# Nanobody mutations against the Fe/S-biogenesis protein NfuA

The helical face of NfuA poses a mixed chemical problem: nonpolar side chains lie close to several acidic ones. Covering nonpolar surface is generally rewarding, but burying a carboxylate without a partner is costly, and a binder has to manage both in a small area. This NfuA comes from the Terrabacteria group, and the sequence may represent just one domain.

Target: MNNDIELRIKAIIDKVRPFLISDGGNLEFVKYEDNIVYVKLTGACQDCPMLDVTLKDGIEELIINEIPEVKEVKNID

Starting nanobody: QVQLQESGGGLVQAGGSLRLSCTASGRTSDVVSMGWFRQAPGKEREFVATVRTARGITDYADSVKGRFTISRDNAKNTVYLQMNSLKPEDTAVYYCAALDVISVLLRKGFGYWGQGTQVTVSS

A model of the two together, with the target as the first chain:
Amino acid sequence: MNNDIELRIKAIIDKVRPFLISDGGNLEFVKYEDNIVYVKLTGACQDCPMLDVTLKDGIEELIINEIPEVKEVKNID
Amino acid sequence: QVQLQESGGGLVQAGGSLRLSCTASGRTSDVVSMGWFRQAPGKEREFVATVRTARGITDYADSVKGRFTISRDNAKNTVYLQMNSLKPEDTAVYYCAALDVISVLLRKGFGYWGQGTQVTVSS
């Protein structure tokens, strides 16, 4: 059950990771727990508000669109 | 590839209402926001409203707040713009637009556009 959703989440992350790497950042899956996806999102600018835009407006919206069971995506620093 | 088809434009008297629709087709799973822009003759295209596809968060231009409502039917990949209390100043071609996740990651704007639908508000 959770393993199937985790595999789907990892596939989504793998699809978008190259674009983050090309911009000097990265995106790694950490865990899926209580319908929340935890990731490690890094970029060239750690204090930049664009990191929140990337996480919430890009990655979270994409994952929830494809896997409606997901409630939220959180960054673990 | 995402294709957008608008409908619902037309002629309406000031104070009236119209509802625009935009249906997205193609690779829509990557679309993270949809919205409406408009262009009046001799003016630049301006933002009207957006809605985020998963969370449903909306944003509006100040000129339409309280009069226009954007909504989305996820099952039909369709967004709606309910336009109430229309004014002659609302006369424009209204364009549906879609923002995909890659454009967000690359800091680009809306990359997919419909053909536009004319809204004419007579006094």
């Amino acid at each position: 059950m959770n393993n199937d959703i985790e595999l789907r989440i990892k596939a989504i992350i793998d699809k978008v990771r190259p674009f983050l790497i090309s911009d000097g950042g990265n995106l790694e899956f950490v865990k899926y727990e209580d319908n929340i996806v935890y990731v490690k999102l890094t970029g060239a600018c750690q204090d930049c508000p664009m990191l929140d835009v990337t996480l919430k407006d890009g990655i979270e919206e994409l994952i929830i669109n494809e896997i409606p069971e997901v409630k939220e995506v959180k960054n673990i620093d | 590839q995402v294709q957008l088809q608008e409908s619902g434009g037309g002629l309406v008297q000031a104070g009236g209402s119209l509802r625009l629709s935009c249906t997205a087709s193609g690779r829509t799973s990557d679309v993270v926001s949809m919205g409406w822009f408009r262009q009046a003759p001799g003016k630049e295209r301006e933002f009207v409203a957006t809605v985020r596809t998963a969370r449903g968060i909306t944003d509006y231009a100040d000129s339409v707040k309280g009069r226009f409502t954007i909504s989305r039917d996820n099952a039909k990949n369709t967004v709606y713009l309910q336009m109430n209390s229309l004014k002659p100043e609302d006369t424009a071609v209204y364009y549906c637009a879609a923002l995909d996740v890659i454009s967000v990651l690359l800091r680009k704007g809306f990359g997919y556009w419909g053909q536009g639908t004319q809204v004419t508000v007579s006094s």

All structures and binding effects here come from computer modelling, not from experiment. Residues are numbered sequentially along each chain, not by an antibody scheme. Each step mutates the parent, meaning the best design so far. The first parent is the starting nanobody, which the modelling cannot place reliably on the target.

## 1. R55->Y

R55->Y, in the binder's CDR2, is predicted to be harmful. A flexible, positively charged side chain gives way to a neutral aromatic one. Neither version docks convincingly, so no particular contact can be blamed.

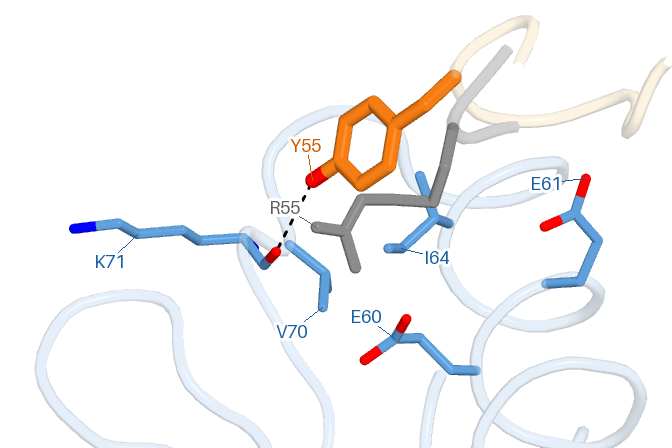
R55->Y with target E60, E61 and I64, showing the old side chain in gray, the new one in orange and target residues in blue. In every panel, a dashed line is a polar contact in that particular model; some don't hold up in repeat predictions, and the text doesn't count them.

## 2. V32->I

In CDR1, V32->I is computed to be unfavorable. Isoleucine keeps the β-branch and adds a carbon, but the binding mode stays unresolved and the parent is retained.

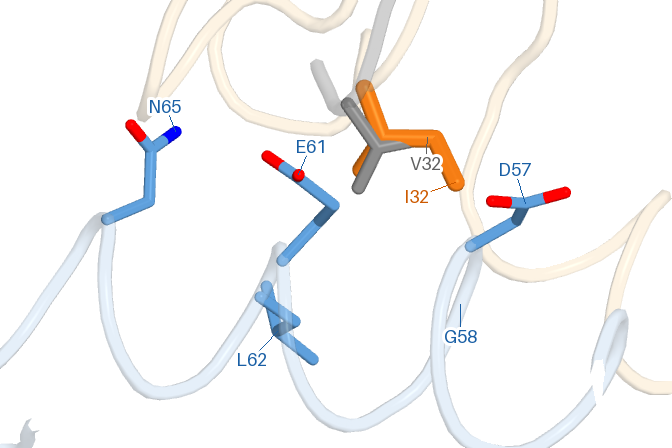
V32->I with target G58, E61 and L62.

## 3. R107->F

The prediction for R107->F in CDR3 is that it is harmful. Phenylalanine removes both the charge and the side chain's hydrogen-bond donors. Without a settled complex, it is unclear whether either loss matters.

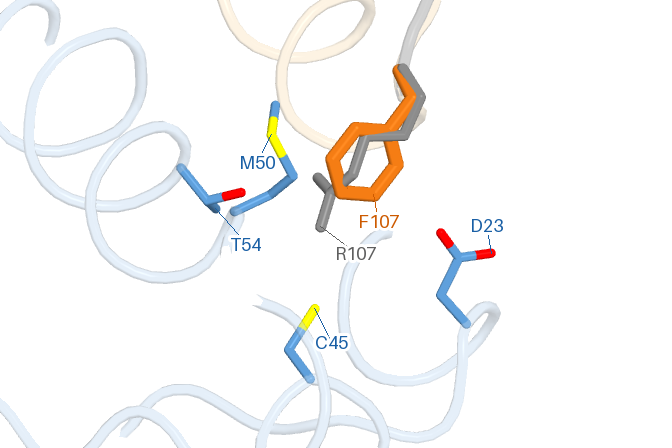
R107->F with target D23, M50 and T54.

## 4. V31->Y

V31->Y comes out unfavorable in the computation. The large ring in CDR1 does not give the nanobody a defined position on the target, and contacts offer no explanation for the decline.

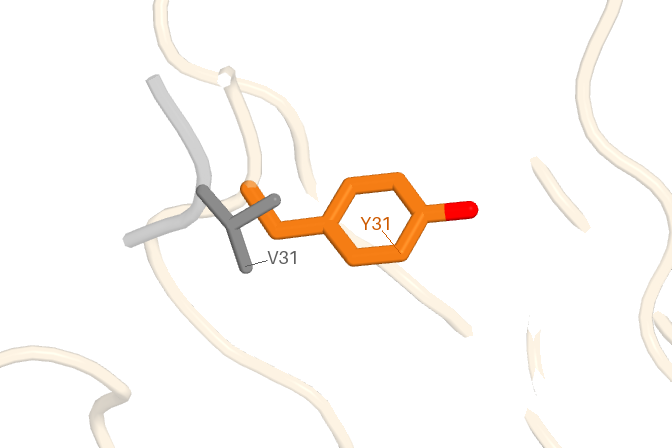
V31->Y, with no target residue close enough to draw.

## 5. R55->S

R55->S is predicted to be harmless, though no better, so the parent stays and its placement remains uncertain. Serine removes the charge just as tyrosine does, which suggests that charge loss alone does not account for step 1.

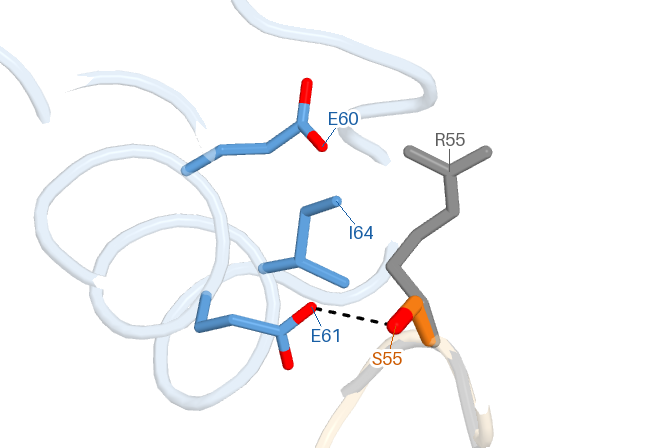
R55->S with target E60, E61 and I64.

## 6. V32->L

V32->L is computed to be unfavorable, again without a dependable docked structure. Both larger aliphatic residues fare worse than valine here, hinting at limited room in this part of CDR1.

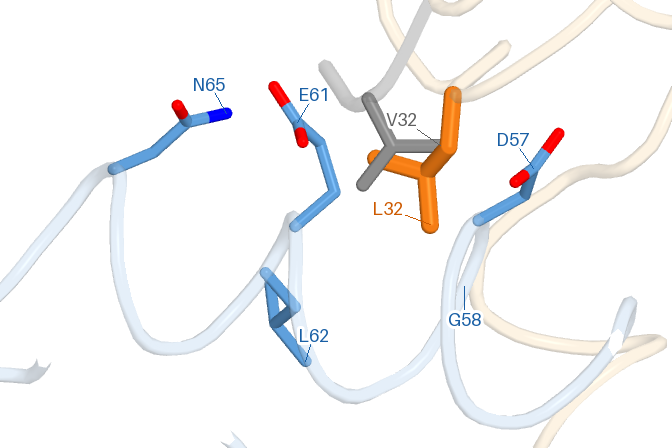
V32->L with target G58, E61 and L62.

## 7. V31->N

Modelling marks V31->N as harmful. A small amide, like the large ring of step 4, does worse than valine. The complex is too uncertain to show why.

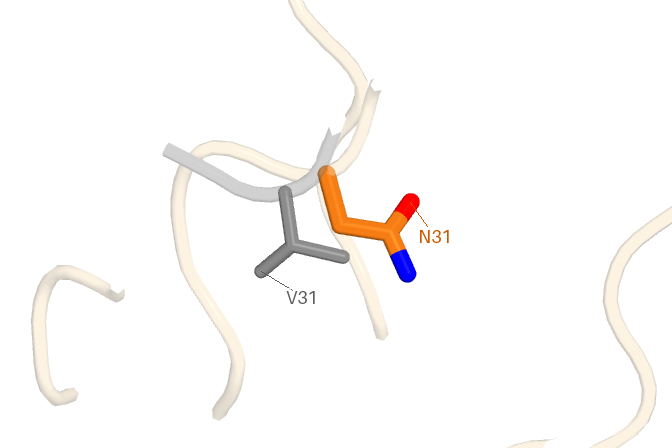
V31->N, with no target residue close enough to draw.

## 8. V104->D

V104->D in CDR3 is computed to be unfavorable. Adding a carboxylate could be costly against an acidic target, but this is an inference from chemistry, since neither version is reliably positioned.

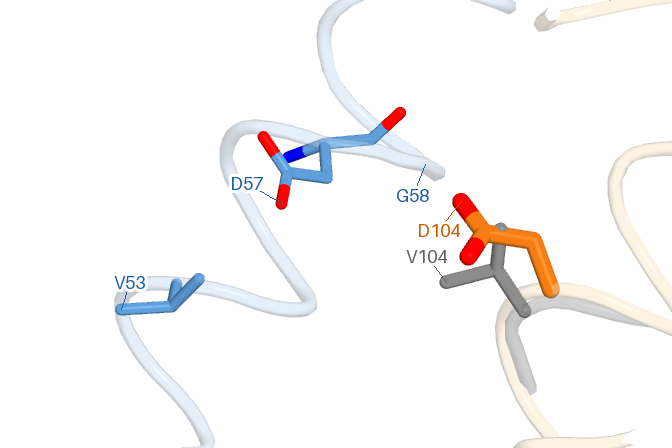
V104->D with target V53, D57 and G58.

## 9. D30->N

D30->N in CDR1 is predicted to be neutral. It removes a negative charge while keeping nearly the same shape. That does not settle the binding mode, and the parent is unchanged.

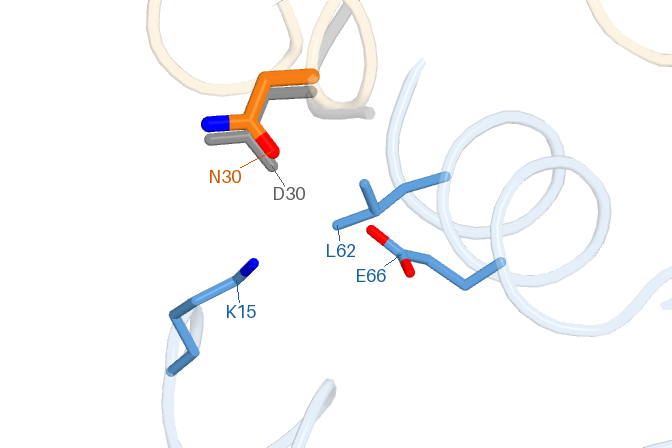
D30->N with target K15, L62 and E66.

## 10. S29->F

The computed effect of S29->F is negligible. An aromatic ring replaces a small hydroxyl side chain in CDR1 without producing a credible interface, so serine stays.

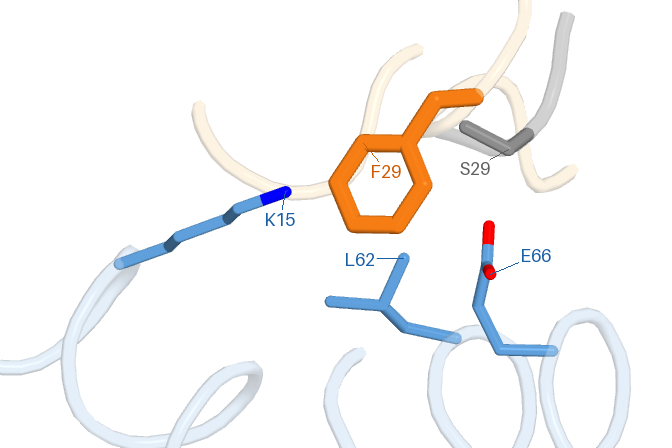
S29->F with target K15, L62 and E66.

## 11. L105->N

L105->N in CDR3 is predicted to be harmless but no improvement, and it is not kept. With the nanobody still unplaced, tolerance of a polar residue says little about what this position would need in a formed interface.

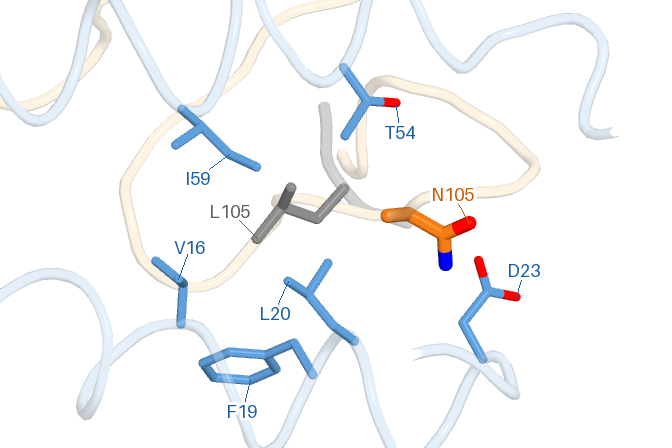
L105->N with target V16, F19 and L20.

## 12. D30->Y

D30->Y is computed to be favorable and becomes the parent. Where D30 has no assignable contacts, the binder's Y30 rests against target L62 in a complex that is now defined. Because asparagine makes no difference in step 9, the gain probably comes from the ring covering nonpolar surface more than from removing the charge.

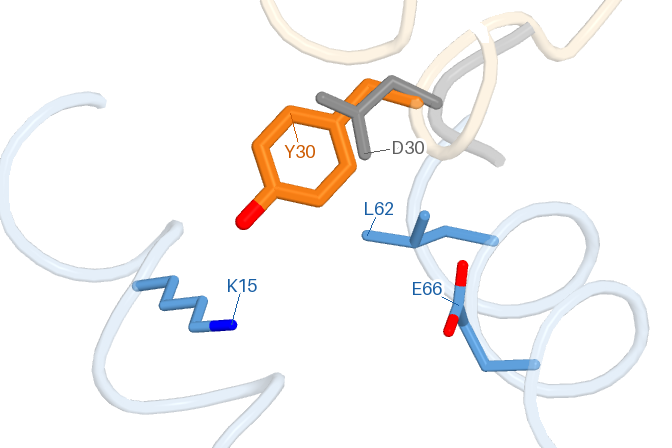
D30->Y with target K15, L62 and E66.

## 13. I102->A

On the Y30 parent, I102->A is predicted to be neutral. This CDR3 residue touches target F19 as either isoleucine or alanine, and the binder's L105 gains contact with target T54. The extra bulk of isoleucine seems dispensable, but trimming it brings no advantage, so I102 remains.

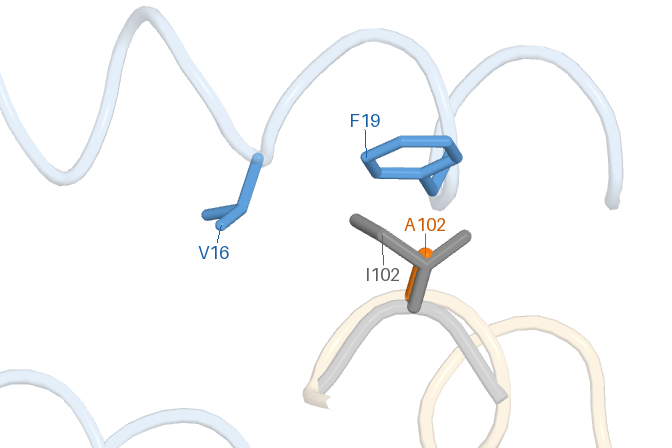
I102->A with target V16 and F19.

## 14. L105->I

L105->I is predicted to be very helpful and is carried forward. The binder's L105 lies against target V16 and F19, whereas I105 meets F19 and L20. Elsewhere, T53 in the binder's CDR2 gains a backbone hydrogen bond to target E61.

Leucine and isoleucine are isomers, so the difference is one of shape. Branching nearer the backbone may fit this hydrophobic patch better and seat the nanobody so that CDR2 also benefits.

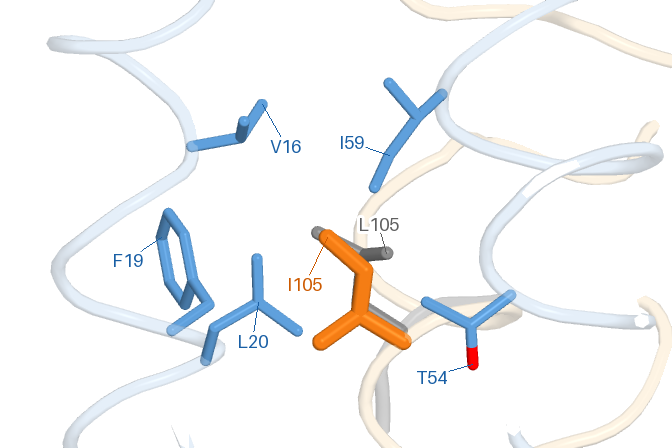
L105->I with target V16, F19 and L20.

## 15. S33->T

S33->T is computed to be favorable and joins the parent. Neither residue at this CDR1 position keeps a steady hold on the target, and the changes appear elsewhere. The binder's R55 gains a salt bridge with target D57, lies along K56 and hydrogen-bonds to the K56 backbone, while the binder's V104 loses contact with D57.

The added methyl group may act indirectly by adjusting the neighboring loops. The acidic D57 trades a nonpolar neighbor for a positive one, a plausible source of the gain.

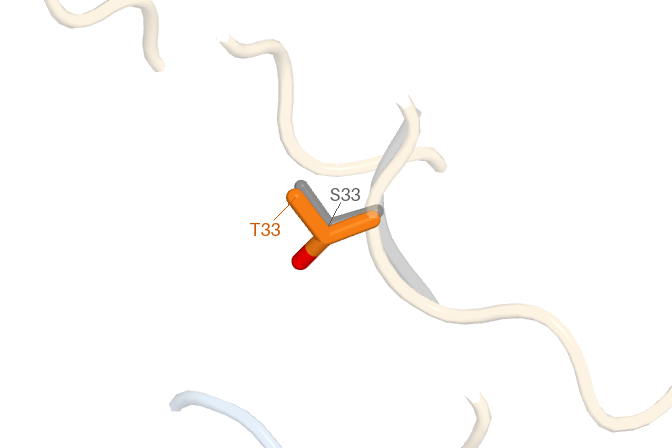
S33->T, with no target residue close enough to draw.

## 16. I105->W

The modelled effect of I105->W is severely harmful, and isoleucine stays. Tryptophan keeps contact with target L20 and reaches L41 and T54, but leaves F19. The binder's L106 picks up target D23. Meanwhile CDR2 loses the backbone hydrogen bond from T53 to target E61, along with R55's hydrogen bond and packing with target K56.

The indole is probably too large to sit here without shifting the nanobody, so new contacts around CDR3 come at the expense of those in CDR2.

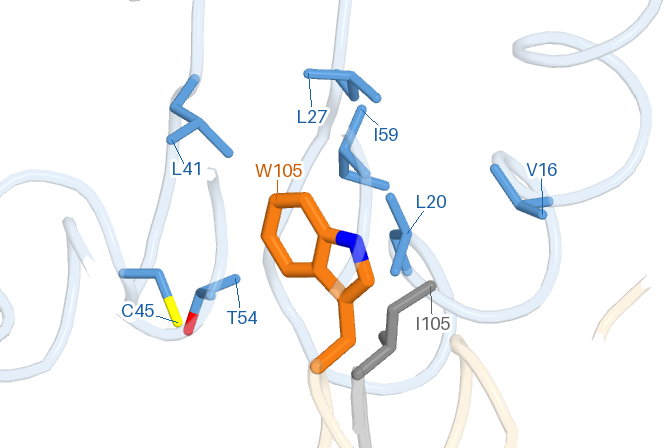
I105->W with target L20, L41 and T54.

## 17. I102->L

I102->L is computed to be unfavorable and is dropped. Both residues touch target F19, so the contacts do not explain the result. Since alanine is tolerated on an earlier parent, an awkward fit of leucine's branch is likelier than a strict need for isoleucine.

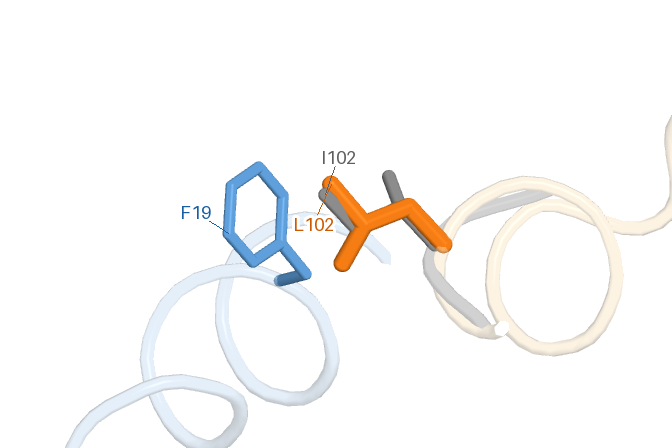
I102->L with target F19.

## 18. V101->I

V101->I in CDR3 is predicted to be harmful, and valine is retained. The binder's V101 sits against target G58 and L62, and isoleucine extends this to V16 and I59. The binder's L106 gains target D23, but its R55 no longer lies along target K56.

Both side effects also occur in step 16, suggesting that extra bulk in CDR3 shifts the nanobody in a similar way. Touching more of the target need not mean fitting it better.

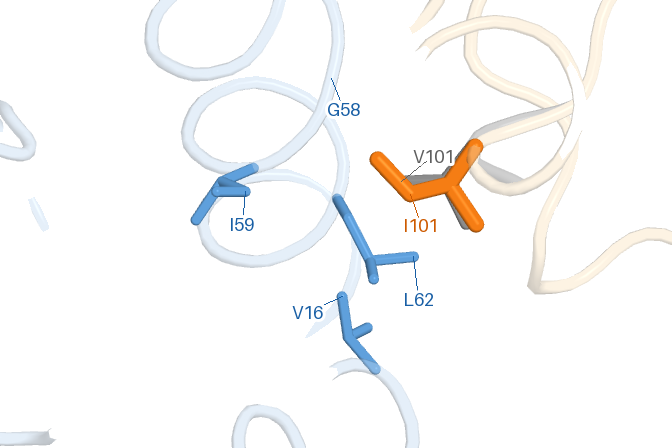
V101->I with target V16, G58, I59 and L62.

## The best design

The best design is D30->Y+L105->I+S33->T. It is predicted to bind far better than the start, and its interface is modelled with confidence.

Final nanobody: QVQLQESGGGLVQAGGSLRLSCTASGRTSYVVTMGWFRQAPGKEREFVATVRTARGITDYADSVKGRFTISRDNAKNTVYLQMNSLKPEDTAVYYCAALDVISVILRKGFGYWGQGTQVTVSS

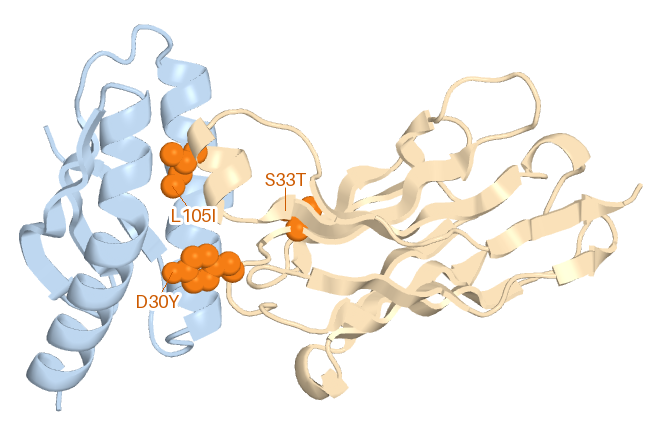
The whole final complex, with the target in pale blue, the binder in pale orange and side chains that differ from the start as orange spheres.

## What this target wants

The predictions favor compact nonpolar side chains in CDR3. The binder's I105 covers target F19 and L20, I102 also meets F19, V101 lies on G58 and L62, and V104 sits over G58. Glycine has no side chain, which allows these valines to approach the helix closely. At the end of this stretch, the binder's R107 rests on target M50 and hydrogen-bonds to its backbone and to T54.

The acidic part of the site is matched by positive charge and backbone hydrogen bonds from CDR2. The binder's R52 pairs with target D57, and R55 with D57, E60 and E61. The backbone from T53 to R55 bonds to target E61, while the binder's V31, T53 and A54 bond to target N65. Much of this network is seen in the model without having been probed by mutation in a defined complex.

In CDR1, the predictions favor valine at 31 and 32, the latter against target E61 and L62, along with tyrosine at 30 and threonine at 33. Neither Y30 nor T33 is among the final interface contacts, so their benefit may lie in loop shape or positioning.

The predictions disfavor added bulk at binder positions 101 and 105, and leucine at 102. On weaker evidence from undocked designs, they also disfavor larger aliphatics at 32, tyrosine or asparagine at 31, aspartate at 104, tyrosine at 55 and phenylalanine at 107. Overall, they favor a close hydrophobic fit in CDR3 that leaves CDR2 in register with the acidic helix.